User: A tryptophan sits in a loop at the binding site of this target, the 8-oxo-dGTP diphosphatase from Alphaproteobacteria. How does my 78-residue minibinder meet it?

Target: MKKKNIYVSIVALIDWQGKVLISLRPKNKKLSNFWEFPGGKVKNAETPDNAIIREVKEELLIDINQKSLKPLSFLTHEYDDTVVTLFFYICRSWKGTPKSNEKQKIMWVEIEKLKQYKFIPGSNNFVIELCNLKKS

Starting binder: NLVSKKEIEKEMKKYLKKLKKVLKKSHETGKWDEAAEFKLLKEAGQYLHDQGVSQKEIHEIMETVLDEAYEYQASLPN

The two are predicted to dock like this:
Amino acid sequence: MKKKNIYVSIVALIDWQGKVLISLRPKNKKLSNFWEFPGGKVKNAETPDNAIIREVKEELLIDINQKSLKPLSFLTHEYDDTVVTLFFYICRSWKGTPKSNEKQKIMWVEIEKLKQYKFIPGSNNFVIELCNLKKS
Amino acid sequence: NLVSKKEIEKEMKKYLKKLKKVLKKSHETGKWDEAAEFKLLKEAGQYLHDQGVSQKEIHEIMETVLDEAYEYQASLPN
Repeated sequence: MKKKNIYVSIVALIDWQGKVLISLRPKNKKLSNFWEFPGGKVKNAETPDNAIIREVKEELLIDINQKSLKPLSFLTHEYDDTVVTLFFYICRSWKGTPKSNEKQKIMWVEIEKLKQYKFIPGSNNFVIELCNLKKS
Repeated sequence: NLVSKKEIEKEMKKYLKKLKKVLKKSHETGKWDEAAEFKLLKEAGQYLHDQGVSQKEIHEIMETVLDEAYEYQASLPN
């Protein structure tokens, strides 16, 4: 049986103070006590960066210019019937003020403190990548 | 509050010039220097904060500076 390929794009919105926006999944969703970065599944015929622009508008009511998205890394996880590829982006510029639009709790956290939060699977690698940026 | 809007604009142009220099070096070397960009942006934001600029206005000013800097980077020859 051919495995299904799923592509996910997520973004670290980083403010001028070096804080990153993270979301807590609503209690009525799987993994409801886990944190995640804004983003979601990449649709058919959609680029990973356009998926971020769409998802961030839906989740947070802000607008991102495509030129403001900087690709950081990607990783792939293979499961029994699915192969998931996550694209990690950084963004320092957006129009508007992020506001929870899907009942998720949102919080701004210093990059150095991200490791104190429990993230959904796959996002921990992104946390590590972000922490490594501060060291250079 | 402590300085004129004209003086703030002059200082922010200096930050923009420094940011353009970092972005040009990244273009020429092919190596993204996120730490240098972040340091400049944090310093610029702190300057505005120290002048009494509101958090909303700081965000809007930084958005404009970044848009111009990234447009500059996109205009560089390959």

Model: That is target W16, contacted by binder H49 on helix 2 and by Q55 and I58 on helix 3. Helix 3 also runs along the target's R92 to K95 loop and reaches target K67, S68 and K70. All structures and outcomes here come from computation, not measurement.

User: With the starting binder as the current lead, what does L66T do?

Model: It is predicted to be deleterious. Binder L66, on helix 3, rests against target R92 and S93, whereas the mutant cannot be placed reliably on the target. Threonine is shorter, more polar and less suited to a helix, so it probably covers this loop less well.

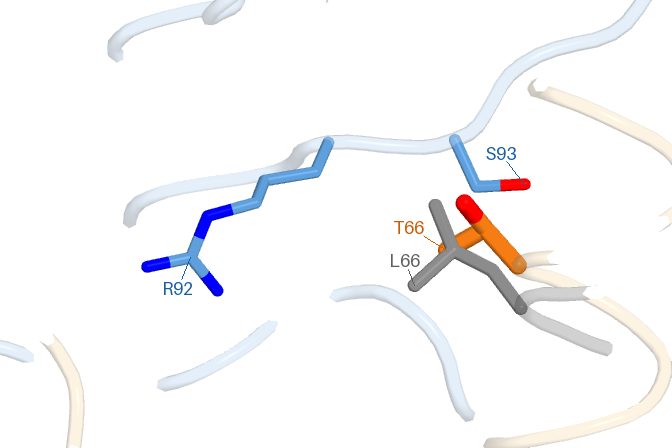
Binder L66T beside target R92 and S93, with the old side chain gray, the new one orange and target residues blue. Each close-up shows one of several predicted models, with close polar atoms joined by dashes; only those that persist from model to model count as bonds in the text.

User: What about K42F, on helix 2?

Model: This replacement is expected to reduce affinity. Binder K42 only grazes target W16, and with phenylalanine the binding arrangement becomes uncertain. So faint a contact does not explain the result.

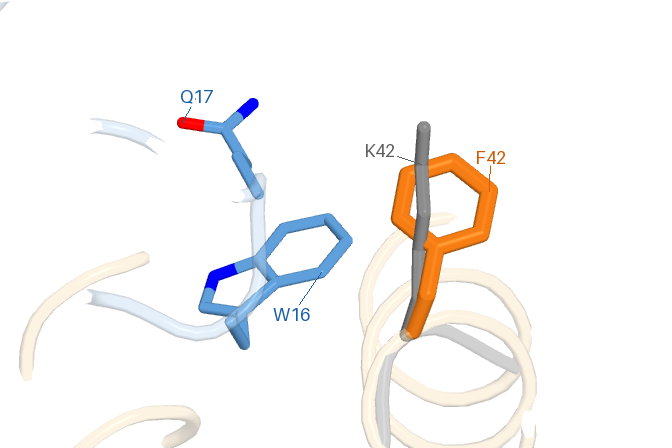
Binder K42F near target W16 and Q17.

User: How does E34D fare?

Model: It is predicted to be beneficial, and this mutant becomes the current lead. On helix 2, binder E34 forms a salt bridge with target R92, while D34 pairs with target K70. Both touch target L133. Some packing is lost, between binder W32, F38 and Y70 and target I90, Q17 and K70, respectively. The shorter acid may simply fit this basic patch better.

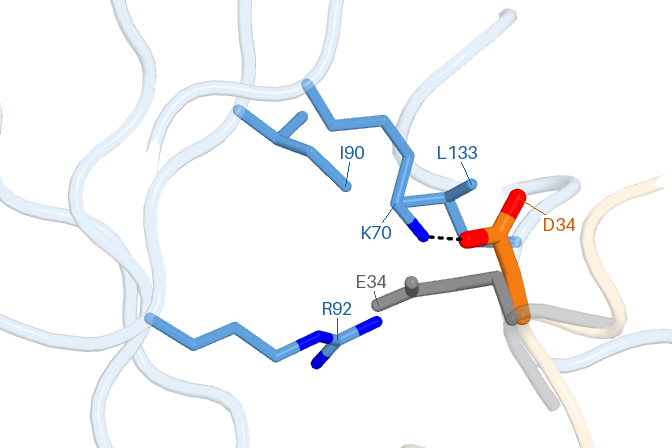
Binder E34D among target K70, I90, R92 and L133.

User: And W32F, in the loop before helix 2?

Model: The mutant is predicted to be damaging. Binder W32 lies against target K70, and phenylalanine touches both K70 and I90. Binder D34 switches its salt bridge from target K70 to R92, and binder F38 picks up target Q17 and R92. These shifts offer no clear reason for the decline, and show that added contacts need not mean a better design.

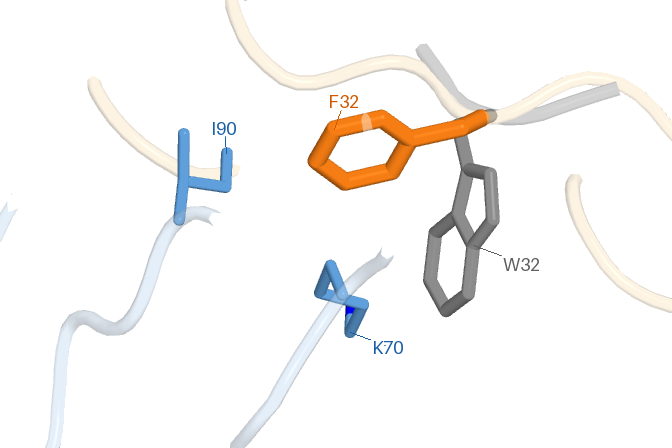
Binder W32F next to target K70 and I90.

User: What happens with E71D?

Model: It is predicted to be neutral, so the current lead keeps E71. On helix 3, the glutamate both leans on target K67 and forms a salt bridge with it. Aspartate retains only the bridge, which suggests that the extra packing matters little.

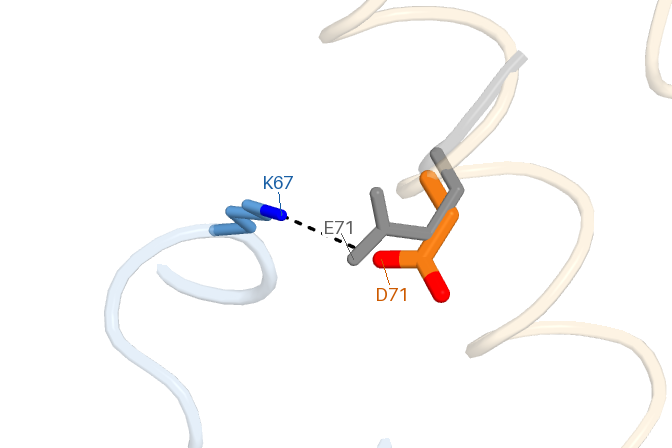
Binder E71D beside target K67.

User: What does G45A do to the current lead?

Model: It is expected to reduce affinity sharply. Binder G45, on helix 2, just brushes target W16, and the alanine mutant has no dependable bound model. Glycine may leave room for the helix to approach the tryptophan, with even a methyl group getting in the way.

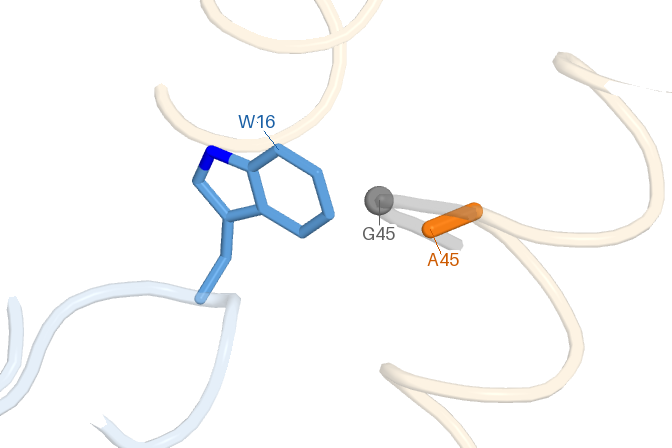
Binder G45A near target W16.

User: How about H59F, on helix 3?

Model: That is predicted to be strongly deleterious. Binder H59 sits against target W94 and hydrogen bonds to its backbone. With phenylalanine, no convincing complex emerges. The new ring is aromatic but lacks histidine's nitrogens, so losing the hydrogen bond is a plausible cause.

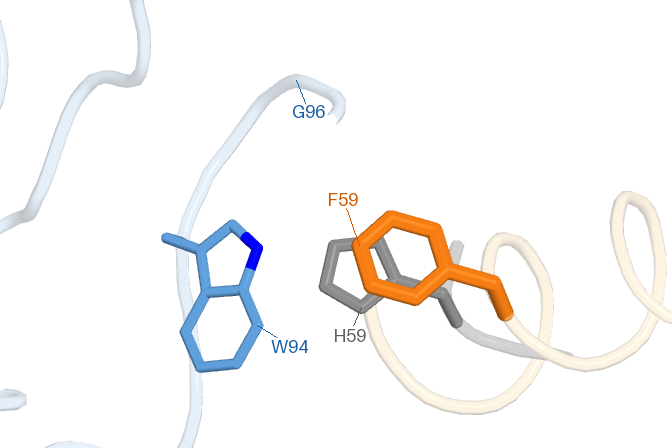
Binder H59F beside target W94 and G96.

User: What is the outcome for D34Y?

Model: Tyrosine is predicted to be damaging. It keeps the contact with target L133, but the salt bridges from binder D34 and E37 to target K70 both disappear, as does binder F38's contact with target K134. In exchange, F38 meets target Q17, binder Y70 touches target K70, and binder Q73 hydrogen bonds to that lysine. These gains apparently cannot replace the charge pairing.

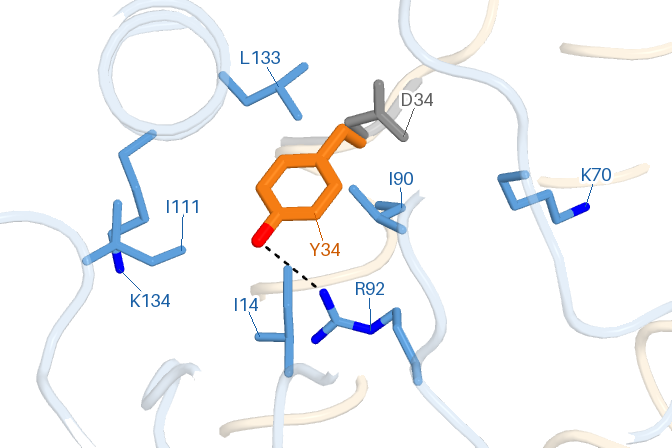
Binder D34Y amid target residues including K70, R92, L133 and K134.

User: And E37V?

Model: A large reduction in affinity is expected. Binder E37, on helix 2, pairs with target K70 in the current lead, while the mutant's position on the target is unresolved. Valine has no charge to offer the lysine, and its branched side chain may also weaken the helix.

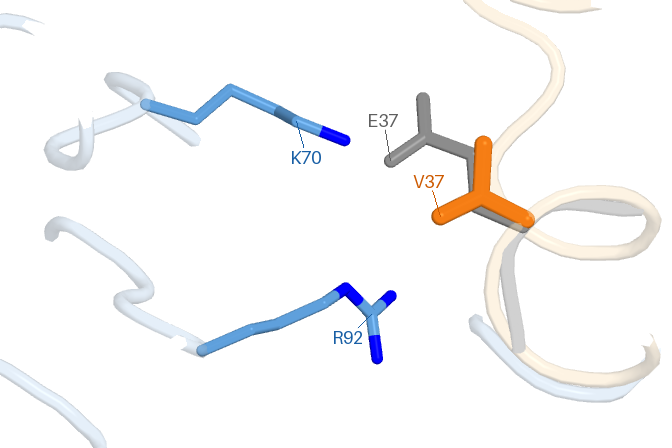
Binder E37V overlaid on the earlier design's pose, with target K70 and R92.

User: What does the combination W32Y+G45M+D67N do?

Model: Together they are predicted to be highly damaging. In the current lead, binder W32 contacts target K70, binder G45 skims target W16, and binder D67 on helix 3 hydrogen bonds to target S93. The mutant gives no trustworthy arrangement to compare. Crowding at position 45 would agree with G45A, but the effects of the three replacements cannot be separated.

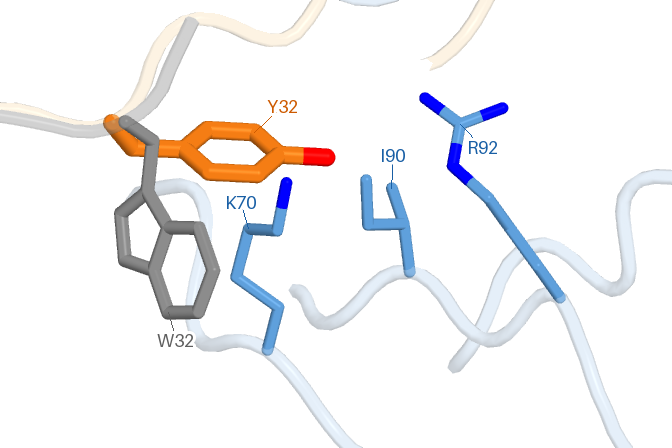
Binder W32Y overlaid on the earlier design's pose, with target K70, I90 and R92.

User: How does E63S compare?

Model: It is expected to enhance affinity, and it joins E34D in the current lead. Binder E63, on helix 3, lies against target W94 and K95 and forms a salt bridge with the latter. Serine instead nestles against target S93, makes a backbone hydrogen bond to it, and hydrogen bonds to the backbone of target W94. Binder D67 also gains a hydrogen bond to target S68. A small polar residue seems to let the helix settle more snugly on the loop.

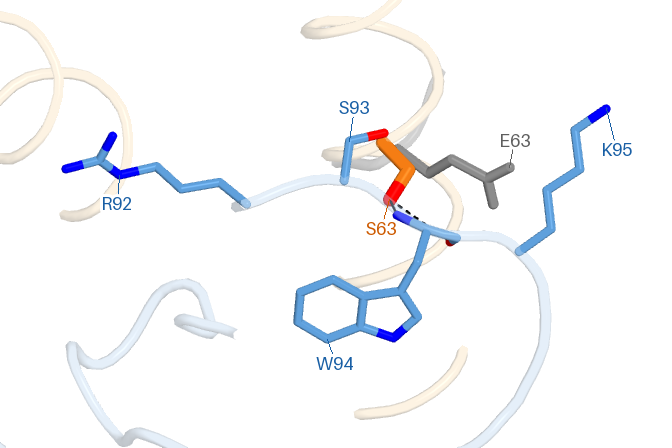
Binder E63S alongside target R92, S93, W94 and K95.

User: What about D67Q?

Model: This mutant is predicted to be severely deleterious. Binder D67 hydrogen bonds to target S68 and S93, and glutamine keeps both partners while adding contact with target N65. The contacts do not account for so large a drop, though aspartate's charge or shorter reach may matter.

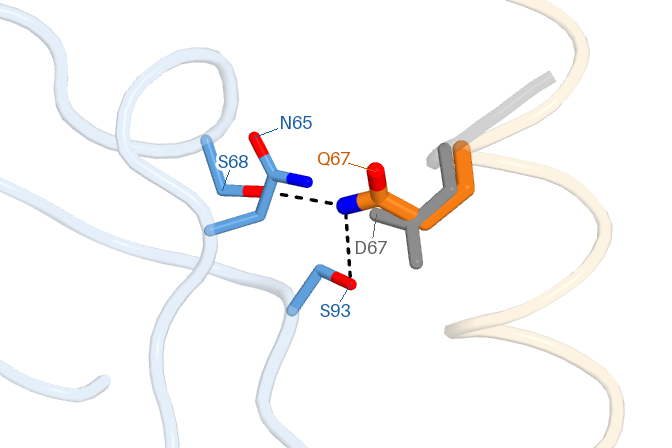
Binder D67Q among target N65, S68 and S93.

User: And Y70S, a turn further along helix 3?

Model: Serine is expected to reduce affinity. Binder Y70 spreads across target K67, S68 and K70, whereas serine hardly reaches K67. Binder L41 gains contact with target R92, but binder E37 loses its salt bridge to target K70, and binder S63 its backbone hydrogen bond to target S93. The broad ring probably both covers this surface and steadies neighboring interactions.

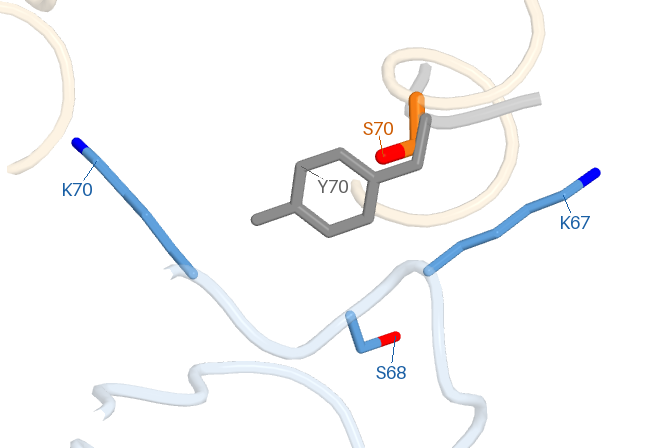
Binder Y70S beside target K67, S68 and K70.

User: What comes of S63Y?

Model: It is predicted to be deleterious. Tyrosine lies over target S93, W94 and K95 but gives up the serine's hydrogen bonds, and binder D67 loses its bonds to target S68 and S93. Binder W32 and L41 gain contact with target I90 and R92, respectively, and binder H59 bonds to the backbone of target G96. The bulk likely disturbs a polar network worth more than these additions.

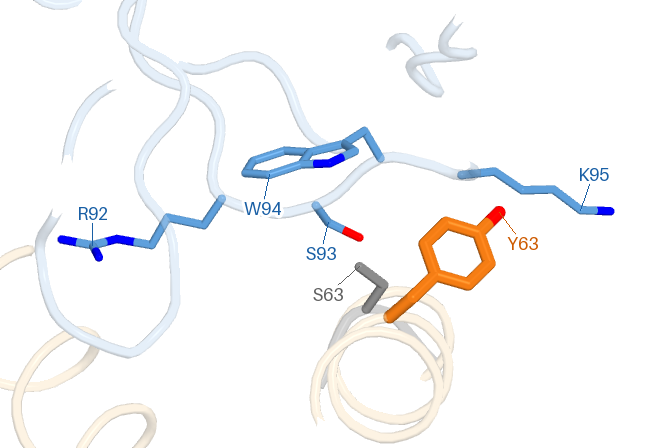
Binder S63Y alongside target R92, S93, W94 and K95.

User: How does G45F fare?

Model: It is predicted to be very damaging. Where binder G45 lightly touches target W16, phenylalanine leaves the complex without a reliable model. This matches the alanine mutant and the combination containing methionine, supporting the inference that there is little room for a side chain.

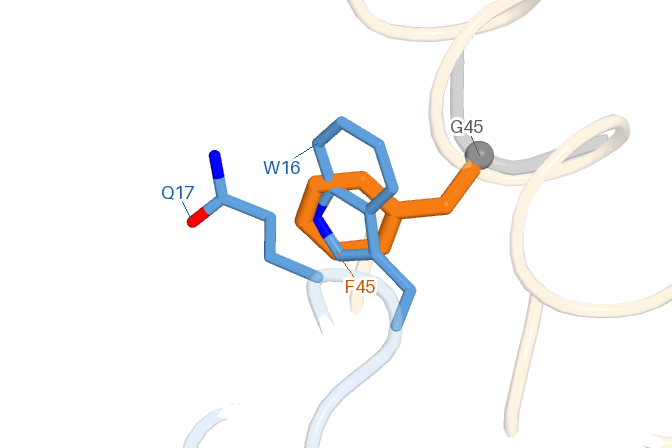
Binder G45F overlaid on the earlier design's pose, with target W16 and Q17.

User: What does I58L do?

Model: Reduced affinity is expected. Isoleucine and leucine at this helix 3 position both contact target W16, so the contacts alone give no explanation. The two differ only in branching, and isoleucine's shape may suit the ring better.

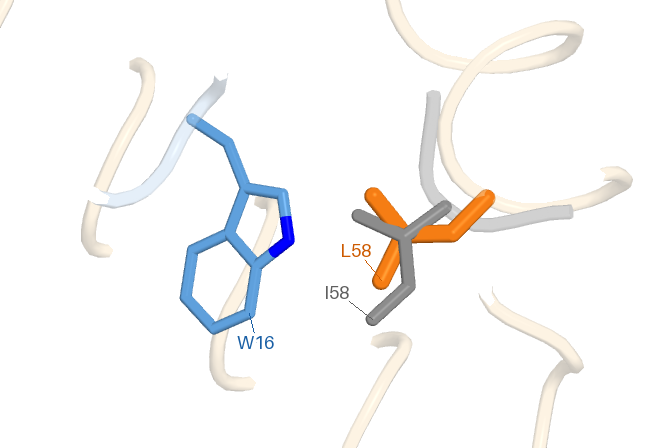
Binder I58L next to target W16.

User: What about I58M+H59W+L66H?

Model: This set is predicted to be strongly deleterious. It alters binder I58 against target W16, binder H59 with its packing and hydrogen bonds to target W94, and binder L66 against target R92 and S93. The mutant cannot be positioned with any certainty. Other single replacements at each site also fare worse, but none of these three can be singled out.

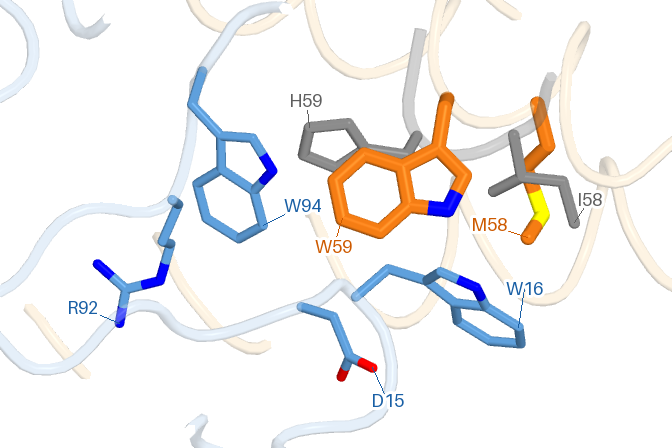
Binder H59W and I58M overlaid on the earlier design's pose, with target D15, W16, R92 and W94.

User: And W32M+L41V+V53L?

Model: The combination is predicted to be advantageous and is carried into the current lead. Binder M32 keeps the contact with target K70 and adds target I90. On helix 2, binder L41 only grazes target W16 and R92, while V41 sits against W16. Binder loop position 53 has no consistent target contact before or after, and binder F38 gains target Q17. Better nonpolar fit is a reasonable guess, although no single replacement can take the credit.

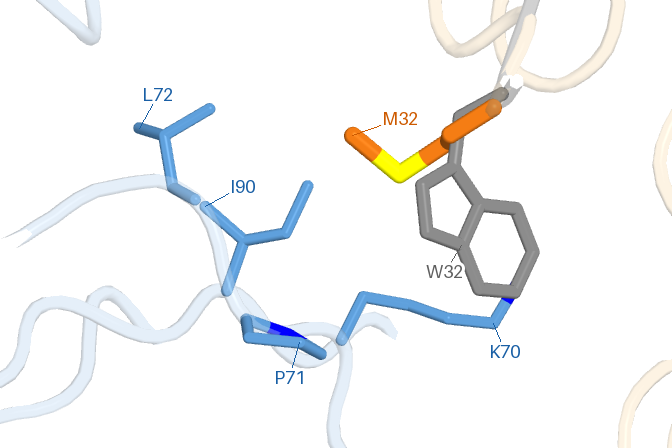
Binder W32M near target K70, P71, L72 and I90.

User: Which design ranks best overall?

Model: The one carrying W32M+E34D+L41V+V53L+E63S, which is predicted to be strongly beneficial relative to the start.

Final binder: NLVSKKEIEKEMKKYLKKLKKVLKKSHETGKMDDAAEFKLVKEAGQYLHDQGLSQKEIHEIMSTVLDEAYEYQASLPN

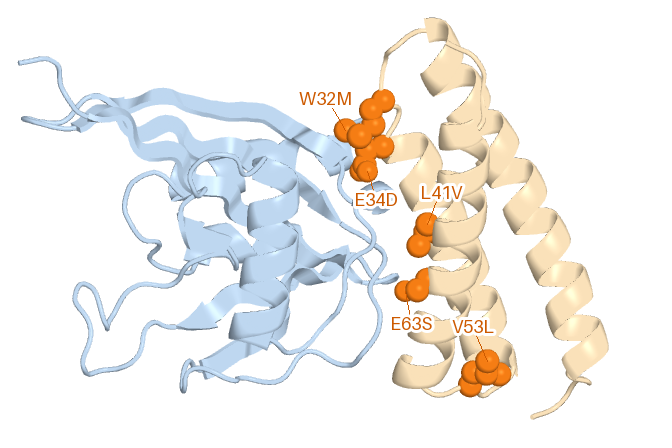
The whole final complex, with the target pale blue, the binder pale orange and side chains that differ from the start as orange spheres.

User: So what does this target want from a binder?

Model: Around target W16, the predictions favor a closely fitted surface made of binder V41, H49, Q55 and I58, with glycine kept at 45. Along the target's R92 to W94 stretch, they favor a hydrogen-bonding histidine at binder position 59, a small polar serine at 63 and leucine at 66, with binder D67 linking target S93 and S68.

The target's basic residues are best met by acids. In the final model, binder D34 pairs with target R92, having paired with K70 in an earlier lead, and binder E37 pairs with target K70. Binder Y70 supplies a broad ring over target K67, S68 and K70, while binder F38 covers target Q17, G18 and R92. Either acid is tolerated at binder position 71, and M32, V41 and L53 are supported only as a group.

The predictions argue against adding a side chain at binder position 45, removing the acid at 34, 37 or 67, and placing phenylalanine at 32, 42 or 59. They also disfavor a bulky ring at 63, small polar residues at 66 or 70, and even the modest change of shape from isoleucine to leucine at 58.